# Shaping a minibinder for an Acidobacteriota UPF0102 protein

A surface that mixes hydrophobic side chains, charged groups and exposed backbone poses a chemical problem: a binder must cover the greasy parts without stranding polar atoms away from water. The UPF0102 protein H0V76_00770 from Acidobacteriota presents such a site, approached here with an 84-residue minibinder. All structures and outcomes below are computed predictions, and none has been tested by experiment.

Target sequence: MLQELGISKQDSRPQRVSSSELGVKGEAMAAKRLEADGYRLVLSNFKVPIGRNTKGVQVTGEIDIVALDGETLCFVEVKTRRKRDFGGPLTAVDRRKQRQITRTARGYRQMFGVWAMPYRFDVVTVVLRKGEPAEIEIVKGFWSEQKFRKQRWSGDNAWSG

Starting binder: MSSREKLFKRLLKAAEKYAEIFFEEGEKEVTMFVPYYTENGSYDTAEISIRDNGDGSVTITIIIPDPENELHRRVYRVRRRRRR

The binder's first helix lies against target M111 and F112 and reaches target K47, V48 and P49. Its first strand forms a backbone hydrogen bond with target V42, and its second strand touches target M117. Each design mutates the parent, meaning the best binder so far.

## The first helix and second strand

K17→F: predicted binding deteriorates sharply versus the parent. In the first helix, binder K17 rests against target M111. Phenylalanine might seem a natural partner for methionine, but the variant has no reliably modelled placement. Lysine may suit this spot because its stem can pack while its tip stays in water. K17 is retained.

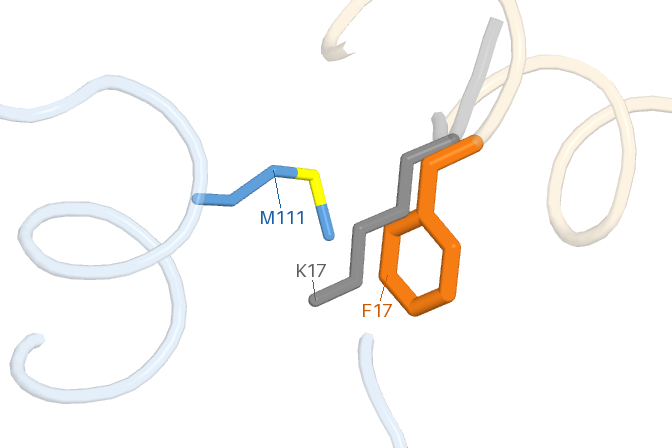
K17→F overlaid on the parent's pose, with the old side chain gray, the new one orange and target M111 blue. In every panel, a dashed line is a polar contact in that particular model; the text follows the consensus of the predictions, so the two can differ.

The variant carrying E25→D and T45→D is set against the parent, and its computed binding is far inferior. Binder E25, in the helix, forms a salt bridge with target K47, while T45, in the second strand, grazes target R40 and L68. Aspartate shortens the former side chain and adds charge at the latter. No dependable complex emerges, neither mutation can be blamed alone, and both are dropped.

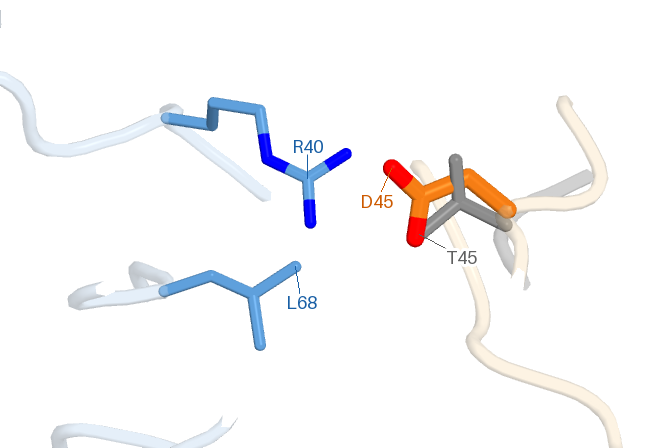
T45→D overlaid on the parent's pose, beside target R40 and L68.

In terms of binding the target, E25→H is expected to make the binder superior to the parent. Histidine gives up the salt bridge but still lies against target K47. Exposed ion pairs often contribute little, and a ring may fit the lysine's hydrocarbon stem better. This design becomes the parent.

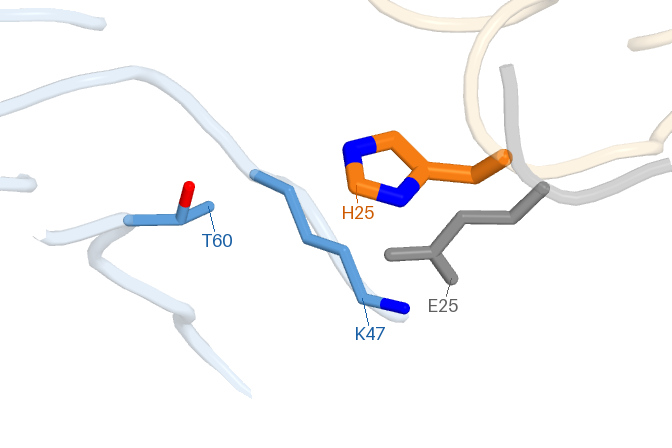
E25→H with target K47 and T60.

## The strands and their surroundings

As a variant of the parent, T45→E is predicted to be a much weaker binder. Where threonine makes only glancing contact, glutamate forms a salt bridge with target R40 and presses on target L68. Meanwhile, binder Y18 loses contact with target L43. That loss, or the cost of placing charge beside leucine, may outweigh the new ion pair. The parent stands.

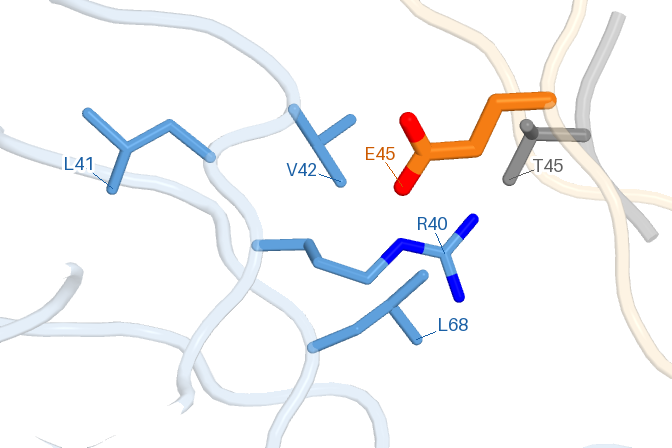
T45→E with target R40, L41, V42 and L68.

Here V34→Y is examined, and modelled binding is greatly diminished. Binder V34, in the first strand, nestles against target F112. With tyrosine there is no trustworthy bound arrangement, perhaps because the large ring cannot fit where valine does. Valine stays.

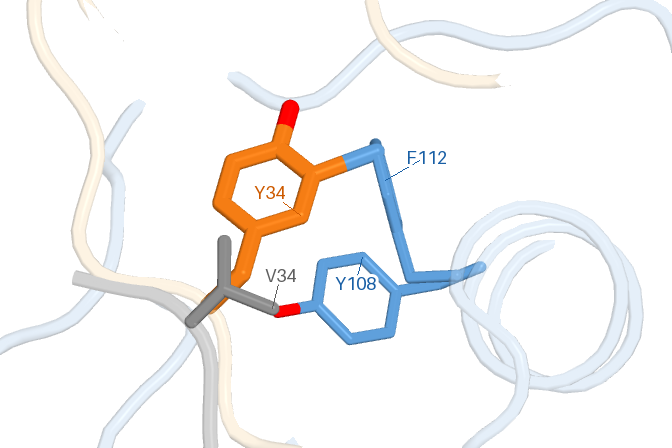
V34→Y with target Y108 and F112.

Here is what R10→S and Y43→W do together: they raise predicted affinity. Neither arginine nor serine at helix position 10 makes a lasting contact. In this parent, binder Y43 lies against target G70 and E71 and hydrogen bonds to the backbone of that glycine. Tryptophan instead makes a backbone hydrogen bond to target E71 and spreads across target E71, V114, A116 and M117. Broader hydrophobic coverage plausibly explains the gain, although the mutations are not tested separately. Both are carried forward.

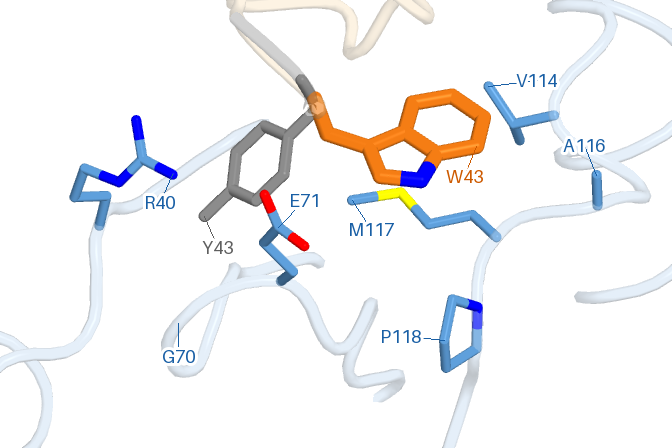
Y43→W with target G70, E71, V114, A116 and M117.

T45→K: computed binding deteriorates severely versus the parent. The small threonine only brushes target R40 and L68, whereas lysine would bring a positive charge near both. Repulsion from the arginine is a reasonable guess, but the variant cannot be placed with confidence and is discarded.

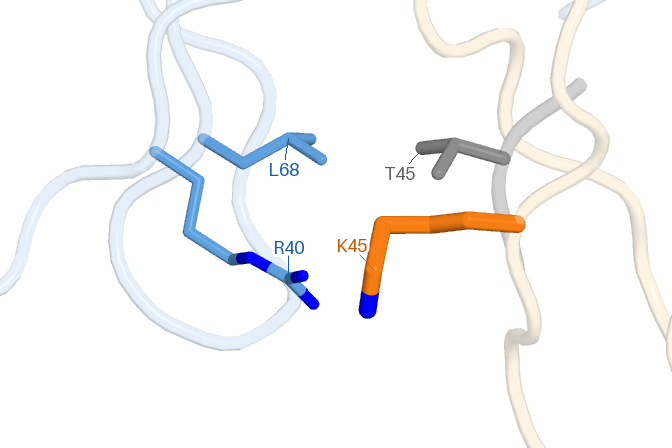
T45→K with target R40 and L68.

The T45→Q variant is set against the parent, and its predicted binding is superior. Glutamine reaches beyond threonine to hydrogen bond with the backbone of target L41 and lean on target L68. Binder P35 gains contact with target V42, while binder W43 leaves target V114. Since glutamate has similar reach, the neutral amide probably matters: it can donate a hydrogen bond and brings no charge to bury. Q45 joins the parent.

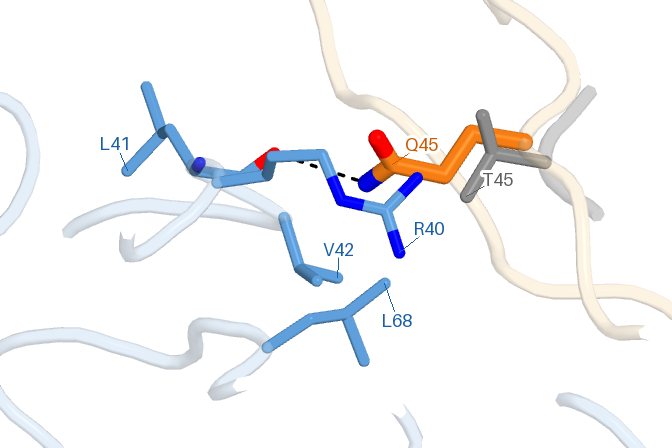
T45→Q with target R40, L41, V42 and L68.

In terms of binding, Q45→T with N69→G is expected to leave the binder inferior to the parent. Threonine gives up the hydrogen bond to target L41 and merely skims target R40 and L68, and binder P35 parts from target V42. Binder loop position 69 has no persistent target contact with either residue. The reversion is the likelier cause, though glycine could also loosen the loop. Neither is kept.

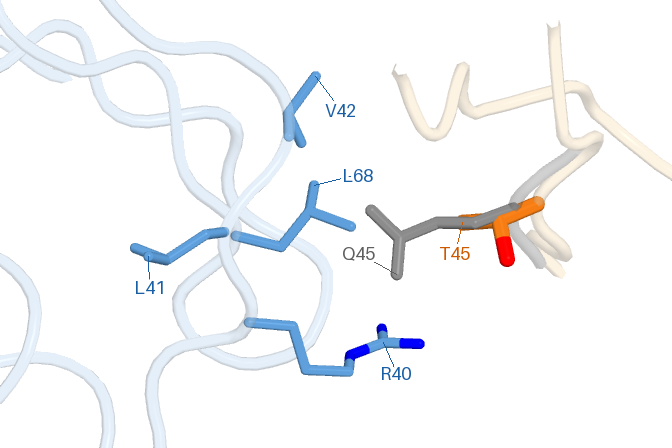
Q45→T with target R40, L41, V42 and L68.

## The helix face and the neighbouring sheet

As a variant of the parent, Y18→Q is modelled as a weaker binder. Binder Y18 projects from the helix into a hydrophobic cluster of target L43, F46, M111 and F112. Glutamine keeps target F46 and M111 and adds a hydrogen bond to the backbone of target K47. Binder I21 and F22 also pick up target K47 and L43, respectively. These additions apparently cannot replace the aromatic ring's packing, so Y18 remains.

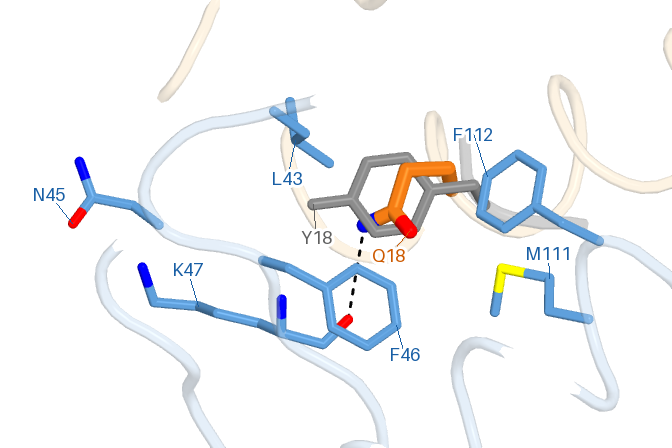
Y18→Q with target L43, F46, K47, M111 and F112.

Here Q45→T is examined together with R74→E, and predicted binding is diminished. The hydrogen bond to target L41 again disappears, as does the contact of binder P35 with target V42, although binder P35 and W43 both gain target V114. Position 74, in the binder's fourth strand, has no stable target contact before or after. The repeated loss points toward Q45, without excluding an effect of the charge reversal. The parent is unchanged.

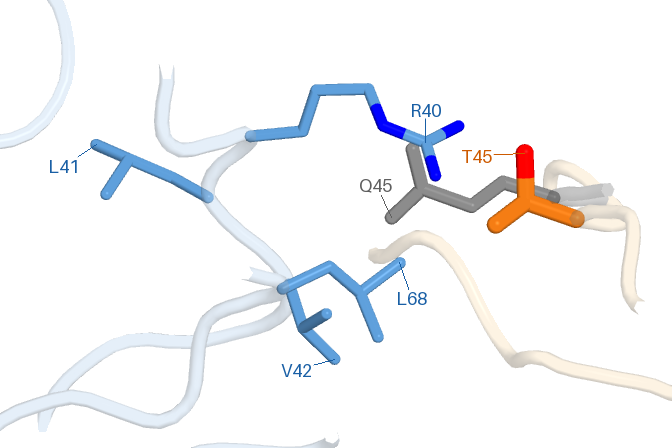
Q45→T beside target R40, L41, V42 and L68.

Here is what S10→K, F22→A and Y37→E do to this binder: they raise computed affinity. Unlike serine, binder K10 reaches target G113, resting against it and hydrogen bonding to its backbone. Binder Y18 also gains a hydrogen bond to the backbone of target K47. Helix position 22 and strand position 37 hold no steady contact in either parent or variant. The new bonds may secure the helix, but the credit cannot be divided. All three mutations are adopted.

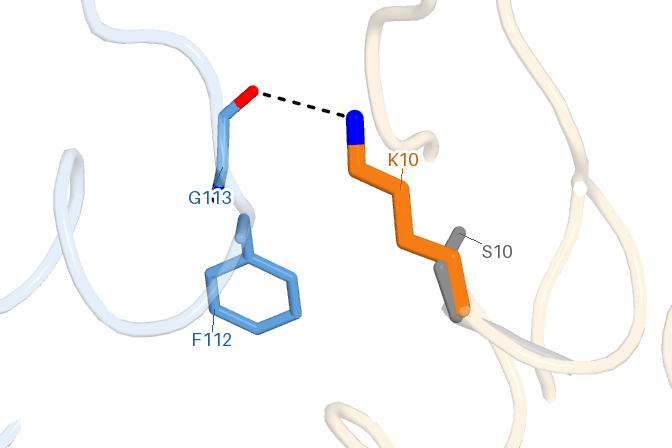
S10→K with target F112 and G113.

## The strand pairing and its flanks

V34→P with Q45→T: predicted binding holds about steady versus the parent. Proline, compact and nonpolar like valine, preserves the contact with target F112. Threonine loses the bond to target L41 but this time hydrogen bonds to target R40, which may compensate. Binder W43 gains target V114 and loses its backbone bond to target E71, while binder Y18 leaves target F112. With no clear gain, the parent is retained.

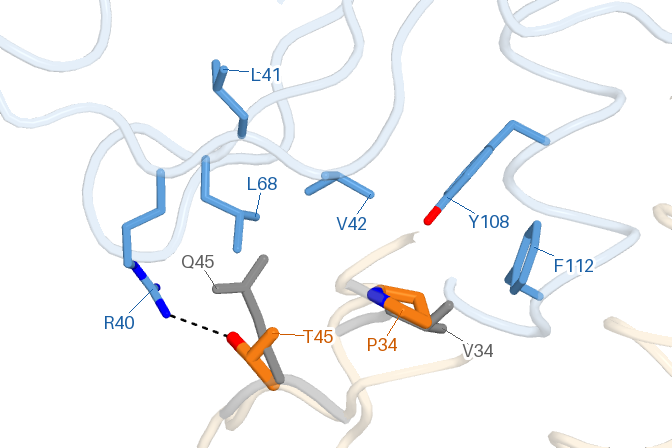
Q45→T and V34→P with target R40, L41, L68, Y108 and F112.

The variant with K10→R and F33→G is set against the parent, and its modelled binding is inferior. Arginine does not keep lysine's hold on target G113. Glycine preserves the backbone pairing with target V42, but its flexibility may weaken the strand. Binder Y18 loses its bond to target K47, and binder I21 and P35 lose target V48 and V42, respectively, although binder W43 gains target V114. Either mutation could be responsible, and neither is kept.

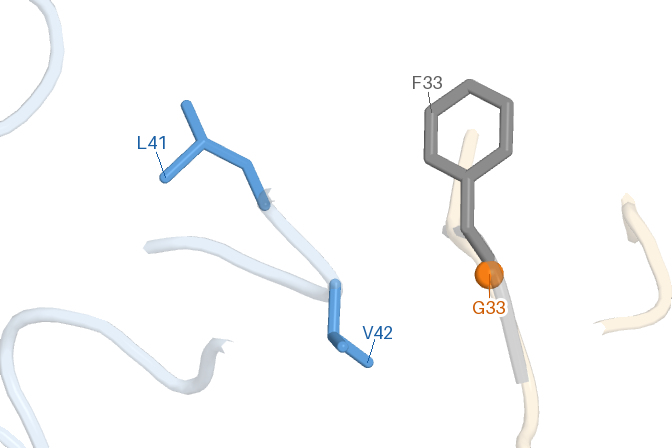
F33→G with target L41 and V42.

In terms of binding, I21→V with F33→P is predicted to make the binder far inferior to the parent. Binder I21 covers target K47, V48 and P49, and valine offers less reach. Proline lacks the amide hydrogen used in strand pairing, so it may break the link from binder position 33 to target V42. No reliable complex is available to check either idea, and both mutations are dropped.

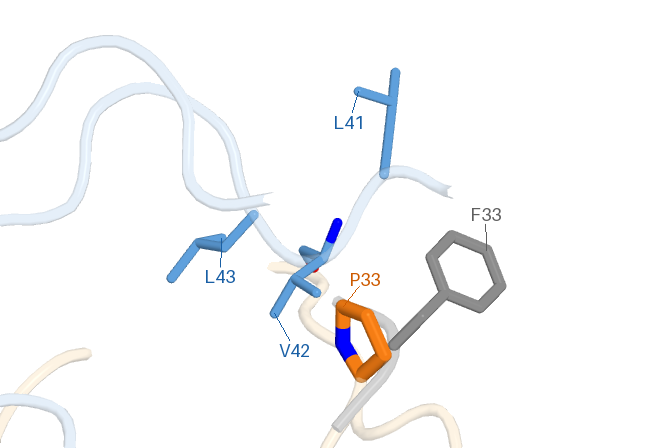
F33→P overlaid on the parent's pose, beside target L41, V42 and L43.

As a variant of the parent, F33→H is computed to be about equally effective at binding. The backbone hydrogen bond with target V42 survives, and binder W43 gains target V114. Position 33 seems to engage the target mainly through its backbone, so one ring can replace another. The parent keeps phenylalanine.

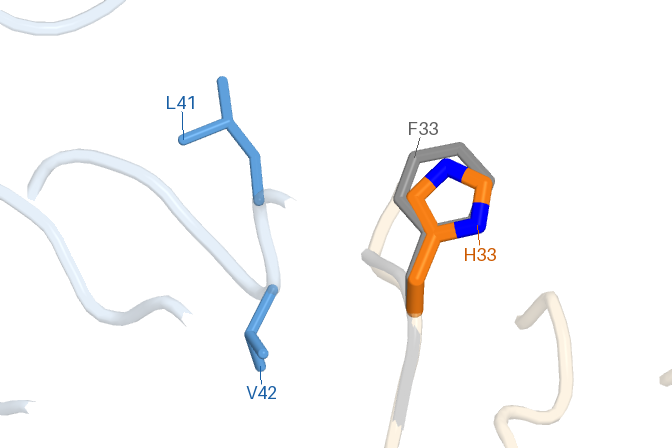
F33→H with target L41 and V42.

Here I21→F, V34→Y and P35→L are examined together, and expected binding is greatly diminished. In the parent, I21 meets target K47, V48 and P49, V34 meets target F112, and P35 sits among target V42, L68 and M117. Each replacement is bulkier, and the variant finds no convincing placement. Crowding is plausible, especially as V34→Y alone was damaging in an earlier parent. The mutations are rejected.

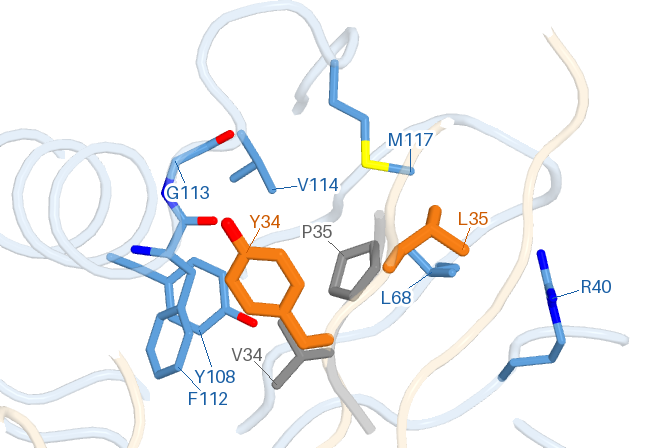
P35→L and V34→Y with target L68, Y108, F112, V114 and M117.

## What the target asks of a binder

The best design overall is the one formed by adding S10→K, F22→A and Y37→E. Relative to the start it carries R10→K, F22→A, E25→H, Y37→E, Y43→W and T45→Q. Its predicted binding is far better, and its interface is modelled with confidence.

Final binder: MSSREKLFKKLLKAAEKYAEIAFEHGEKEVTMFVPYETENGSWDQAEISIRDNGDGSVTITIIIPDPENELHRRVYRVRRRRRR

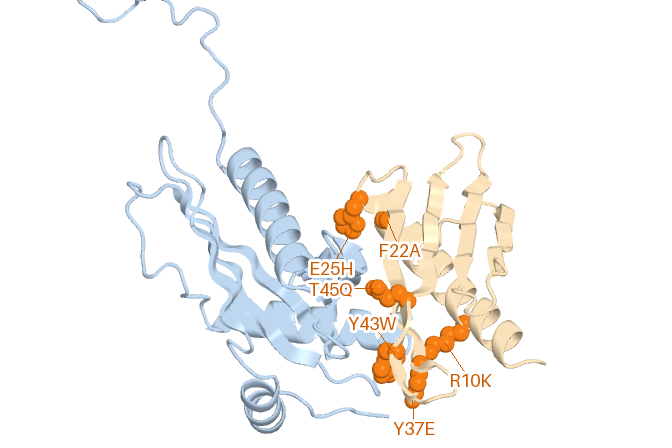
The final complex, with the target pale blue, the binder pale orange and side chains that differ from the start as orange spheres.

The predictions favor a hydrophobic centre, with binder A14, aromatic Y18, M32 and a compact residue at 34 gathered around target F112. Along the helix, they favor K17 against target M111, I21 against target K47 to P49, and histidine over glutamate at 25. Binder position 33 appears to need a backbone able to pair with target V42, with either phenylalanine or histidine serving. Binder P35 and the broad ring of W43 cover target M117.

Around this centre, the favored polar contacts reach the target's backbone: neutral Q45 to target L41 and, less certainly, K10 to target G113. The predictions argue against charge at binder position 45, tyrosine at 34, phenylalanine at 17 and glutamine at 18. Glycine and proline at 33 also look unfavorable, though each was tried only alongside another mutation.